# Substitutions in a nanobody designed against a bacterial (2Fe-2S) ferredoxin

The site on this bacterial (2Fe-2S) ferredoxin offers few large side chains to grip. Much of it is an alanine-rich helix, accompanied by hydrophobic strand residues and a scattering of acidic and basic groups. A binder has to cover the nonpolar surface while accommodating the charges around it.

Target sequence: MLQQNESPYAAHVFVCTNDRDGARKSCADNNSQQVKSRLKAGVEEKGWKGIVRVSTSGCMGLCEKGANVMIYPQKIWFSEVAPDDVAAILATLAALLAED

Starting nanobody sequence: DVQLVESGGGLVQPGGSLRLSCAASGFTSSIDIMGWFRQAPGKEREFIGAIVPKDGEEFYAVSEWGRFTISRDNSKNTLYLQMNSLRPEDTAVYYCAAYVIRKGLGYIIIYYWGQGTLVTVSS

Predicted structure:
């Protein structure tokens, strides 16, 4: 039977890793995998496991703007994310979590 | 009116140090993130680091590891960037930024930018 549940996460972070076969830019390029890896490592380092979830997603229609990182339920979308931008995304997550 | 005013830029020799300041004024709600960015001529603006004022957590771009330190004084409205071991590649306009997060029906993030302060590293 269908069950309706609320998400258990204060923030769910989606990283597009869609792979486009061949010579064109895609979300699965080395850049987006590094972005995901650094995000996941940062969430673990801050002790947010169980409160913040980092997951992969398929193509979201803007792969040429990649890497793409989305945060829900906050409805925040970051595009053209480089690995060095991950610290800024982690700062955003910290601010969202610090709200009472 | 909300303002972010950077100061402390100037000409410095390679290997030197500078301390930049950012004075925030006119905010009617708490600032959720304060940070530093820079933009060299012909390049995209790049993130340096940020602090979350509420709990003091600091975040740095990996490429700036060890040379730059962000701090904030007890007044809570002045942000600093200590830059050490400066190189010609650090020549850029340095910008202070602030984020204000508001809750309504959804989340609204308001971004504020200063006008920038020029740092030139040259022998």
């Amino acid at each position: 039977m269908l069950q309706q549940n609320e998400s258990p996460y204060a923030a769910h972070v989606f990283v597009c890793t869609n792979d486009r076969d061949g010579a064109r830019k895609s979300c699965a390029d080395n850049n987006s995998q590094q972005v995901k890896s650094r995000l996941k490592a940062g969430v673990e380092e801050k002790g947010w496991k169980g409160i913040v979830r980092v997951s992969t997603s398929g193509c979201m229609g803007l792969c040429e703007k990649g890497a793409n990182v989305m945060i829900y339920p906050q409805k925040i979308w970051f595009s053209e994310v480089a690995p060095d931008d991950v610290a800024a995304i982690l700062a955003t997550l910290a601010a969202l979590l610090a709200e009472d | 009116d909300v303002q972010l005013v950077e100061s402390g830029g100037g000409l410095v020799q390679p290997g030197g140090s500078l301390r930049l300041s950012c004075a925030a004024s006119g905010f009617t709600s708490s600032i959720d993130i304060m940070g530093w960015f820079r933009q060299a001529p012909g390049k995209e603006r790049e993130f340096i680091g940020a602090i979350v004022p509420k709990d003091g957590e600091e975040f740095y771009a990996v490429s700036e590891w060890g040379r730059f330190t962000i701090s904030r004084d007890n007044s809570k409205n002045t942000l600093y960037l200590q830059m050490n071991s400066l190189r010609p590649e650090d020549t850029a306009v340095y910008y202070c930024a602030a984020y204000v997060i508001r809750k309504g029906l959804g989340y609204i993030i308001i971004y504020y930018w200063g006008q920038g302060t020029l740092v030139t590293v040259s022998s």

All structures and effects are computed rather than measured, with each outcome reflecting how a structure prediction rates the interface. Numbering is sequential along each chain and follows no antibody scheme. Substitutions are always in the binder, and each variant is compared with the parent, the best design up to that point.

## 1. D55N and I109L

In the starting binder, Asp55 of CDR2 grazes target Ala98, and Ile109 of CDR3 rests against target Ile76. The variant comes out ahead in the prediction and becomes the parent. Asn55 stays peripheral, Leu109 reaches target Thr92 as well as Ile76, and binder Ile101 gains contact with target Ala95. Better packing or the removal of a negative charge may help, but neither substitution is tested alone.

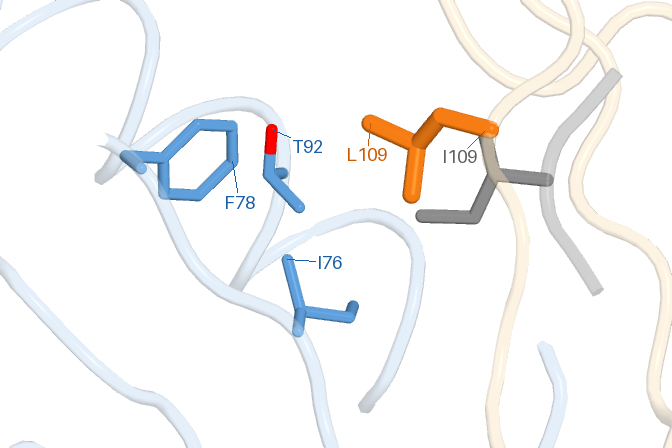
I109L is shown with target Ile76, Phe78 and Thr92, with the old side chain gray, the new one orange and target residues blue. Dashes in these pictures mark polar contacts in a single prediction; a bond that most other predictions lack is treated as absent in the text.

## 2. S30R and L109I

Binder Ser30 in CDR1 makes no consistent contact, while Leu109 spans target Ile76 and Thr92. The pair is predicted to be tolerated, and the parent is retained. Arg30 stays off the interface, and Ile109 meets target Ile76 and Phe78. Because isoleucine returns without evident cost, the preceding gain cannot safely be credited to leucine.

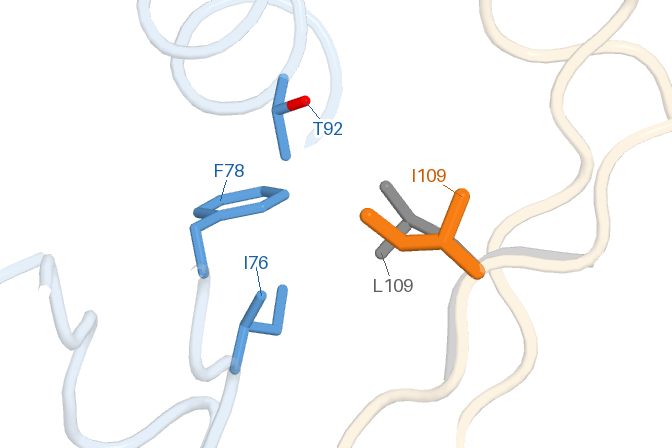
L109I is shown with target Ile76, Phe78 and Thr92.

## 3. E57Q and E58Y

In CDR2, Glu57 forms a salt bridge with target Lys46, which binder Glu58 only brushes. The prediction puts this variant level with the parent, which is kept. Gln57 lightly touches target Lys46, Trp48 and Ala94, and Tyr58 remains marginal. The salt bridge appears dispensable in this combination, perhaps because water competes well for both charges.

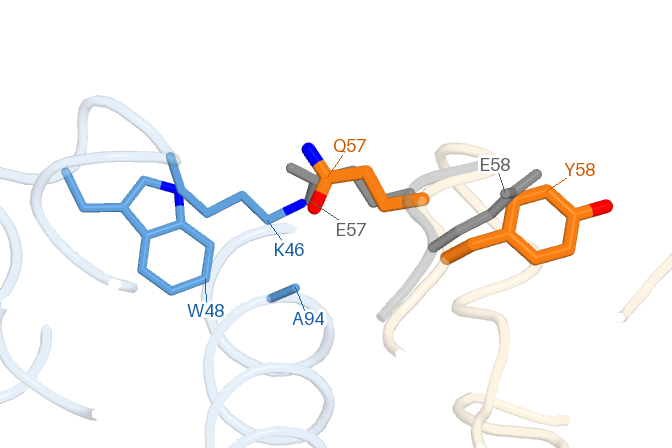
E57Q and E58Y appear beside target Lys46, Trp48 and Ala94.

## 4. A50W and F59Y

Ala50 in CDR2 just reaches target Ala91, while binder Phe59 covers target Lys46, Ala87, Leu90, Ala91 and Ala94. Together the substitutions are predicted to be severely damaging, and both are dropped. The binder can no longer be placed reliably, so new contacts cannot be read. Tryptophan may be too bulky against the helix, although the added tyrosine hydroxyl could also contribute.

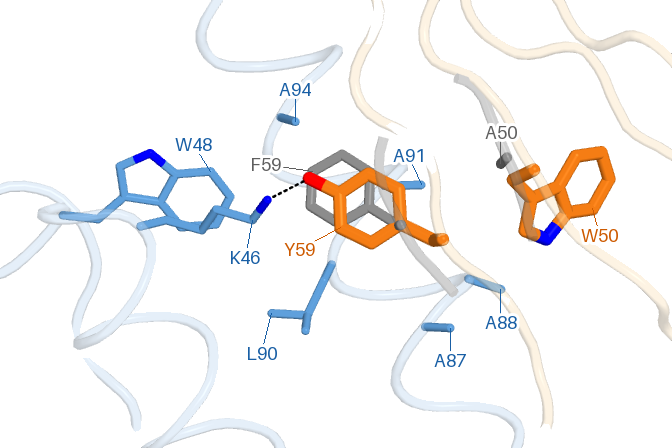
F59Y and A50W are shown with target residues including Lys46, Ala87, Leu90, Ala91 and Ala94.

## 5. I33L and Y107L

Ile33 in CDR1 lies against target Ala91, Thr92 and Ala95. Tyr107 in CDR3 contacts target Gln74, Ile76 and Leu96 and shares a backbone hydrogen bond with Gln74. The predicted outcome is essentially unchanged, so the parent stands. Leu33 retains only target Ala91 and Leu107 only target Gln74, while binder Lys103 gains contact with target Glu99. The thinner contacts do not readily explain this tolerance, though both positions remain hydrophobic.

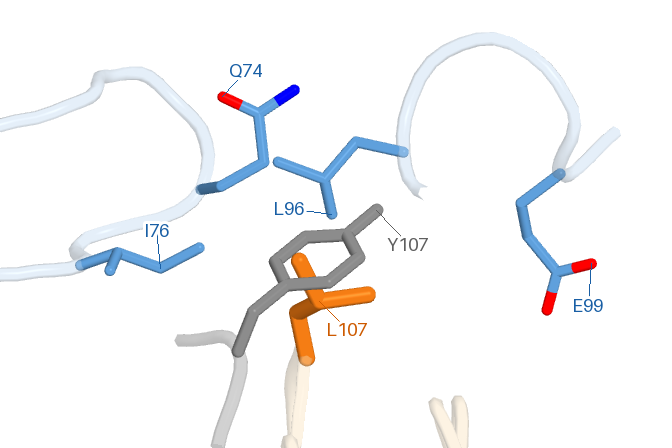
Y107L is drawn with target Gln74, Ile76, Leu96 and Glu99.

## 6. Y99I and K103R

Neither Tyr99 nor Lys103, both in CDR3, has a persistent target contact in the parent. This variant comes out far ahead in the prediction, and both substitutions are carried forward.

Arg103 lies against target Glu99 and forms a salt bridge with it, while binder Ile99 stays off the target. In the framework, Ala61 and Ser63 regain their starting contacts with target Asp84, and Val62 meets target Arg38. Arginine's broad guanidinium group may hold the carboxylate better than lysine does, but Ile99 could also contribute by reshaping the loop.

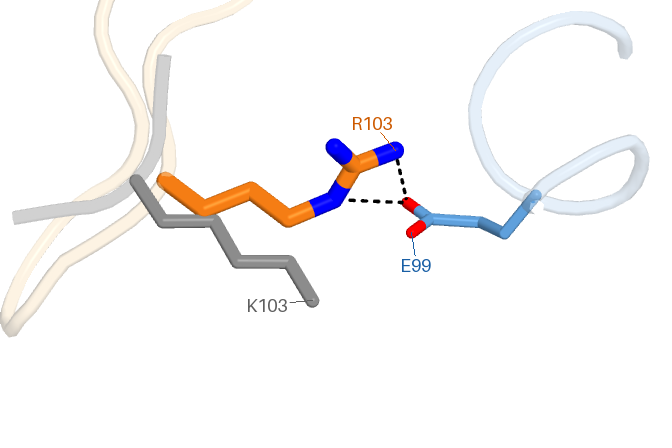
K103R is shown beside target Glu99.

## 7. L105R and G106P

In CDR3, Leu105 skims target Lys75, and Gly106 skims target Gln74 and Lys75. The changes are predicted to be tolerated but are not adopted. Pro106 settles against target Lys75, whereas Arg105 finds no lasting partner. This stretch seems peripheral enough to accept both a charge and a stiffer backbone.

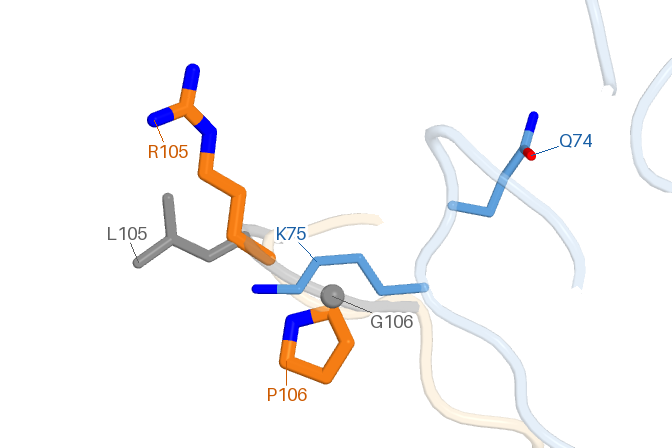
G106P and L105R appear with target Gln74 and Lys75.

## 8. V52Y and K54H

Val52 in CDR2 sits on target Ala91 and Ala95. Binder Lys54 contacts target Ala98, hydrogen-bonds to its backbone and forms a salt bridge with target Asp100. The variant comes out behind in the prediction and is discarded. Tyr52 now contacts target Ala95 and Ala98, and His54 disengages. A ring may fit the helix less well than valine, and the lost lysine contacts may add to the cost.

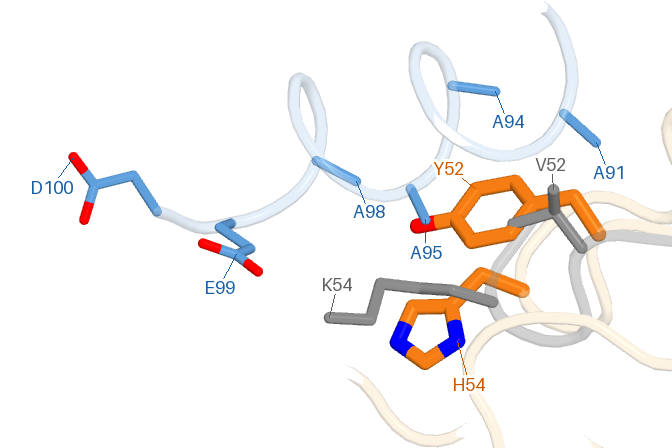
V52Y and K54H are shown with target residues including Ala91, Ala95, Ala98 and Asp100.

## 9. F59H and R103E

Binder Phe59 covers target Lys46 and the alanine-rich helix, while Arg103 pairs with target Glu99. Replacing both is predicted to be damaging, and the parent is kept. His59 preserves most of the ring's contacts but loses target Ala94, and Glu103 leaves the interface. Repulsion from target Glu99 is a plausible cause, as is a more polar ring on a nonpolar patch.

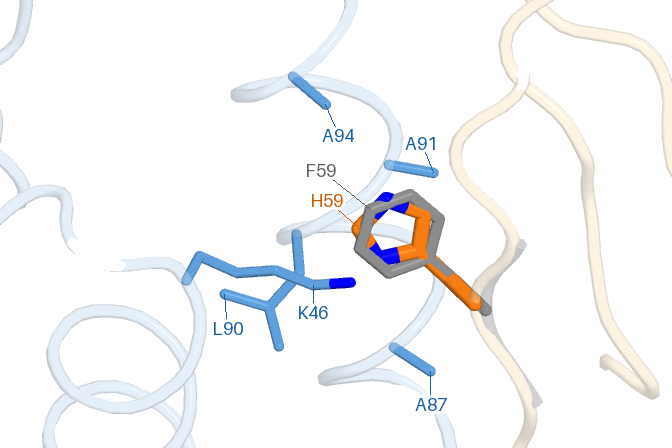
F59H is drawn with target Lys46, Ala87, Leu90, Ala91 and Ala94.

## 10. Y107E and L109Y

Binder Tyr107 engages target Gln74, Ile76 and Leu96, and Leu109 in the current parent contacts target Ile76, Phe78 and Thr92. In the prediction the variant comes out behind, so it is set aside. Glu107 keeps only target Gln74 and Tyr109 only target Ile76. A carboxylate probably suits this hydrophobic patch poorly, and a rigid ring may not fit where leucine does.

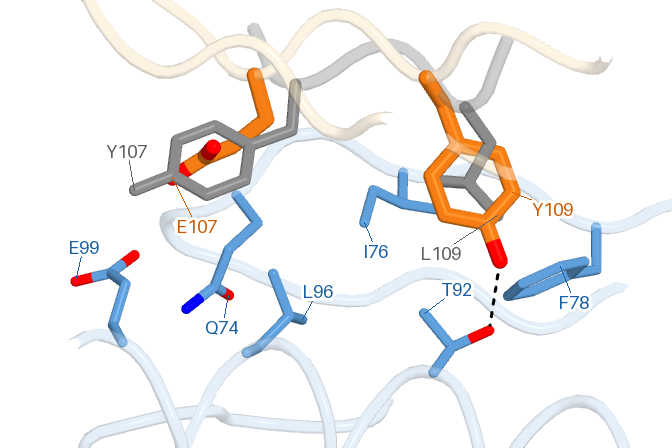
Y107E and L109Y appear with target residues including Gln74, Ile76, Phe78, Thr92 and Leu96.

## 11. L105D and G106N

Binder Leu105 and Gly106 make only glancing contact around target Lys75. These polar replacements are predicted to be tolerated, leaving the parent in place. Asn106 rests on target Lys75, while Asp105 brushes target Gln74 and Lys75. The hydrophobic side chain at position 105 appears to contribute little.

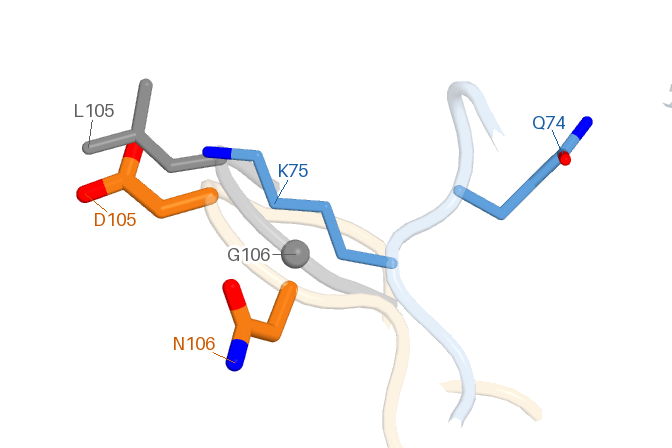
G106N and L105D are shown beside target Gln74 and Lys75.

## 12. E57R and Y107V

Binder Glu57 pairs with target Lys46, and Tyr107 lies across target Gln74, Ile76 and Leu96. The variant comes out far behind in the prediction and is dropped. No dependable arrangement of the complex emerges. Gln57 and Leu107 are tolerated in other variants, so the likelier problems are a positive charge facing target Lys46, a short β-branched residue at 107, or both.

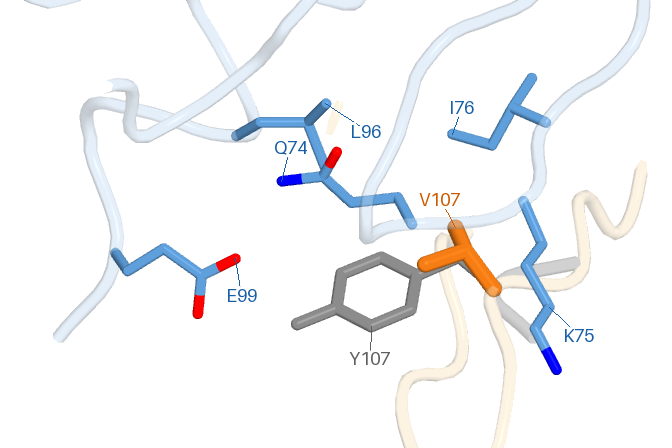
Y107V is shown with target Gln74, Lys75, Ile76, Leu96 and Glu99, with the variant overlaid on the parent's pose.

## 13. K54M and G106D

Binder Lys54 engages target Ala98 and Asp100, while Gly106 lies loosely by target Gln74 and Lys75. The prediction shows no clear change, and the parent remains. Met54 keeps contact with target Ala98 without the hydrogen bond or salt bridge, and Asp106 forms a salt bridge with target Lys75. Either lysine's polar interactions matter little or the new ion pair offsets their loss.

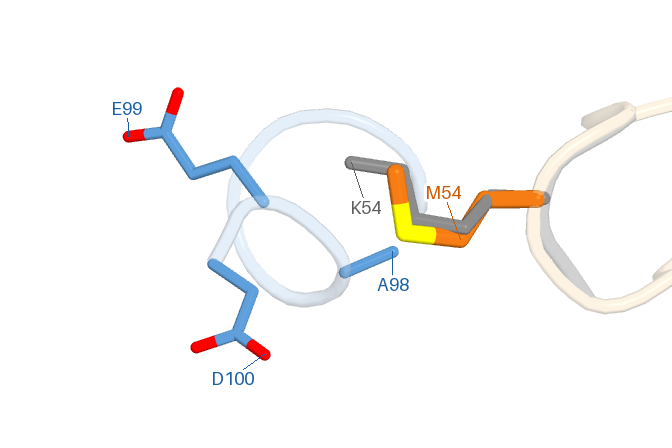
K54M is drawn with target Ala98, Glu99 and Asp100.

## 14. F59I and G106S

Binder Phe59 spans target Lys46, Ala87, Leu90, Ala91 and Ala94, whereas Gly106 is marginal. The pair is predicted to be tolerated and does not replace the parent. Ile59 still covers target Ala87, Leu90 and Ala91, and Ser106 stays peripheral. Binder Glu57 and Glu58 pick up contacts with target Ala94 and Lys46, respectively, although some CDR1 and framework contacts lapse. Nonpolar character at 59 may matter more than aromaticity.

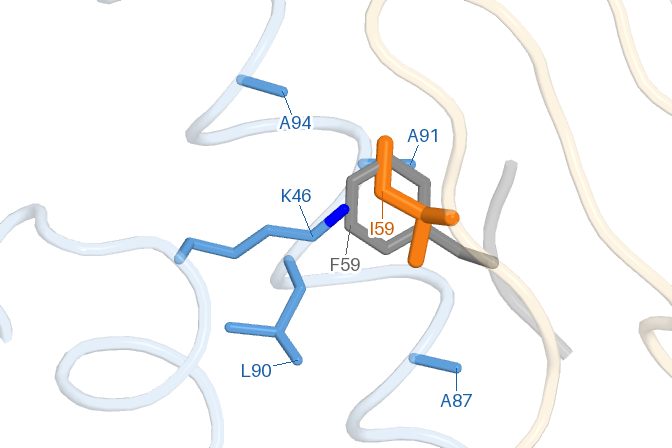
F59I appears with target Lys46, Ala87, Leu90, Ala91 and Ala94.

## 15. L105D and L109V

Binder Leu105 grazes target Lys75, while Leu109 bridges target Ile76, Phe78 and Thr92. This combination is predicted to be damaging and is not kept. Asp105 remains marginal, and Val109 reaches only target Ile76. Since L105D is tolerated in variant 11, the shorter side chain at 109 is the likelier cause.

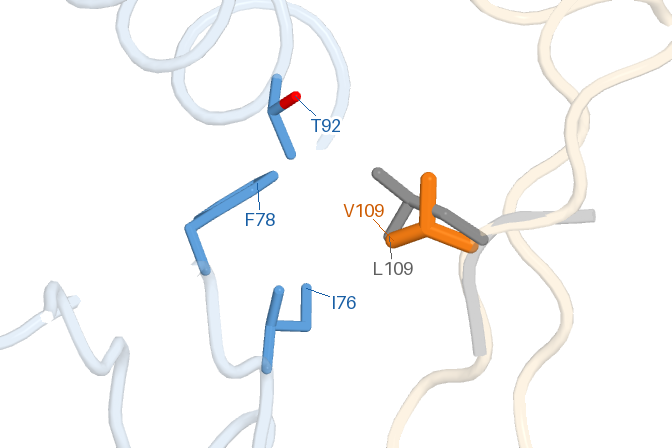
L109V is shown with target Ile76, Phe78 and Thr92.

## 16. I33S and L109A

Binder Ile33 covers target Ala91, Thr92 and Ala95, and Leu109 covers target Ile76, Phe78 and Thr92. The variant comes out far behind in the prediction, so the parent stands. Ser33 scarcely reaches target Ala91, Ala109 loses contact, and packing by binder Val62, Arg103 and Tyr107 also thins. Shrinking both side chains probably leaves the nonpolar centre poorly covered, though their shares cannot be separated.

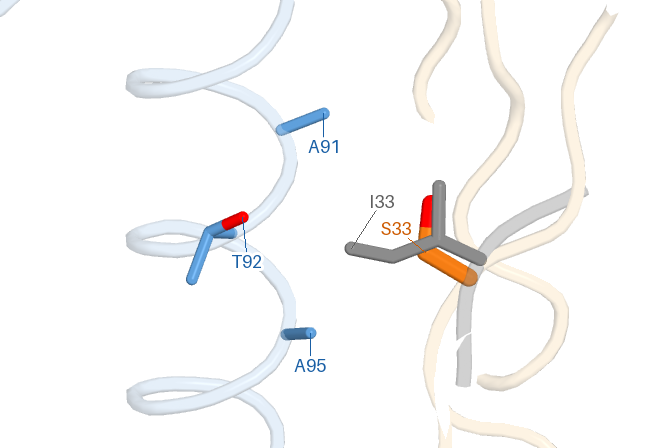
I33S is drawn with target Ala91, Thr92 and Ala95.

## 17. N55T and V100I

Asn55 in CDR2 brushes target Ala98, and Val100 in CDR3 has no regular target contact. The substitutions are predicted to be tolerated, with no change of parent. Thr55 and Ile100 are as peripheral as the residues they replace, which probably explains the result.

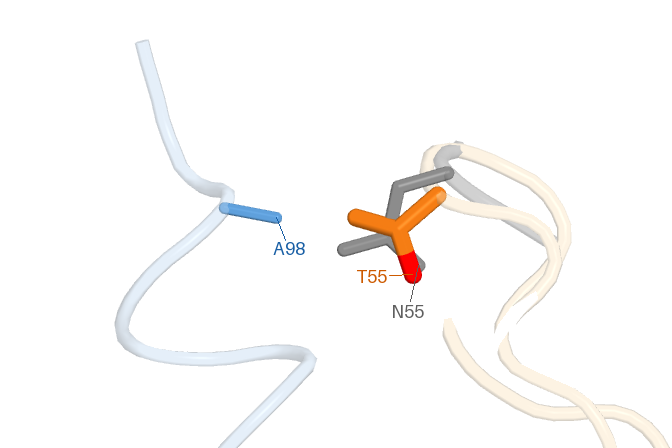
N55T appears beside target Ala98.

## 18. V52W and I101G

Binder Val52 rests on target Ala91 and Ala95, and Ile101 in CDR3 meets target Leu96. The pair is predicted to be severely damaging and is rejected. The modelled placement is too uncertain to assign contacts. Tryptophan may crowd the helix, in line with the Tyr52 variant, while glycine removes a nonpolar side chain and may loosen CDR3.

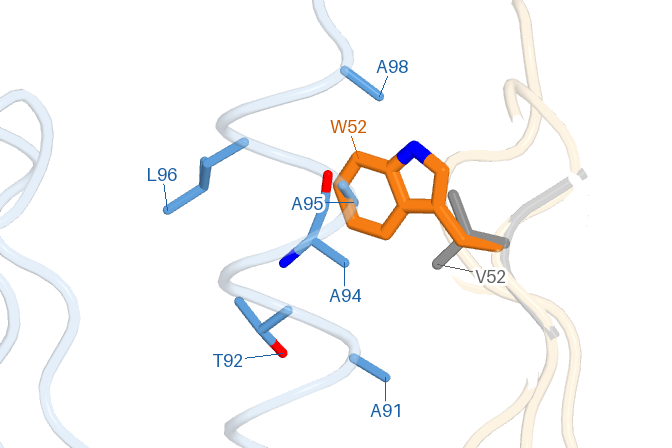
V52W is shown with target residues including Ala91, Ala95 and Leu96, with the variant overlaid on the parent's pose.

## The best design and what the target favors

Variant 6 is the best design overall. It carries D55N, Y99I, K103R and I109L, comes out far ahead of the start in the prediction, and has a confidently modelled interface.

Final sequence: DVQLVESGGGLVQPGGSLRLSCAASGFTSSIDIMGWFRQAPGKEREFIGAIVPKNGEEFYAVSEWGRFTISRDNSKNTLYLQMNSLRPEDTAVYYCAAIVIRRGLGYILIYYWGQGTLVTVSS

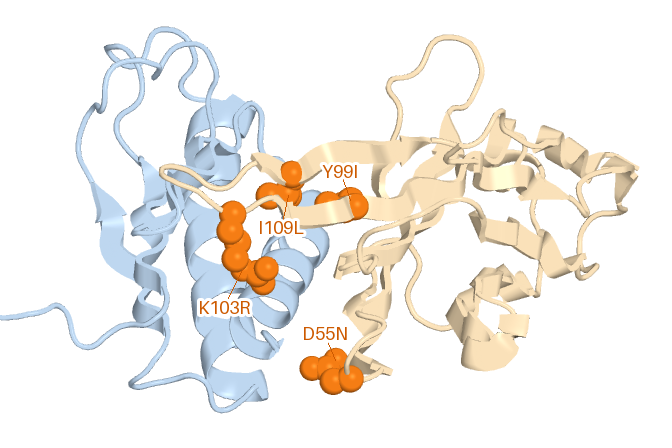
The final complex is shown with the target pale blue, the binder pale orange and the side chains that differ from the start as orange spheres.

The predictions favor nonpolar side chains of closely matched size over the target's alanine-rich helix: isoleucine or leucine at binder position 33, a compact valine at 52, and phenylalanine or isoleucine at 59. In CDR3 they favor leucine or isoleucine at 109 to reach target Ile76 and Phe78, and tyrosine or leucine at 107, with Ile101 retained against target Leu96. Framework residues Phe47, Ala61, Val62 and Ser63 extend the modelled interface but are not varied.

At the rim, the favored design pairs Arg103 with target Glu99, a change that arrives together with binder Ile99. The salt bridges from binder positions 54 and 57 appear replaceable in the combinations tried, and positions 105 and 106 accept varied chemistry.

Because substitutions come in pairs, the features to avoid are inferred. The predictions disfavor large aromatic residues at 50 and 52, small residues at 33, 101 and 109, valine or glutamate at 107, polar rings at 59 and 109, and like charges facing target Lys46 or Glu99.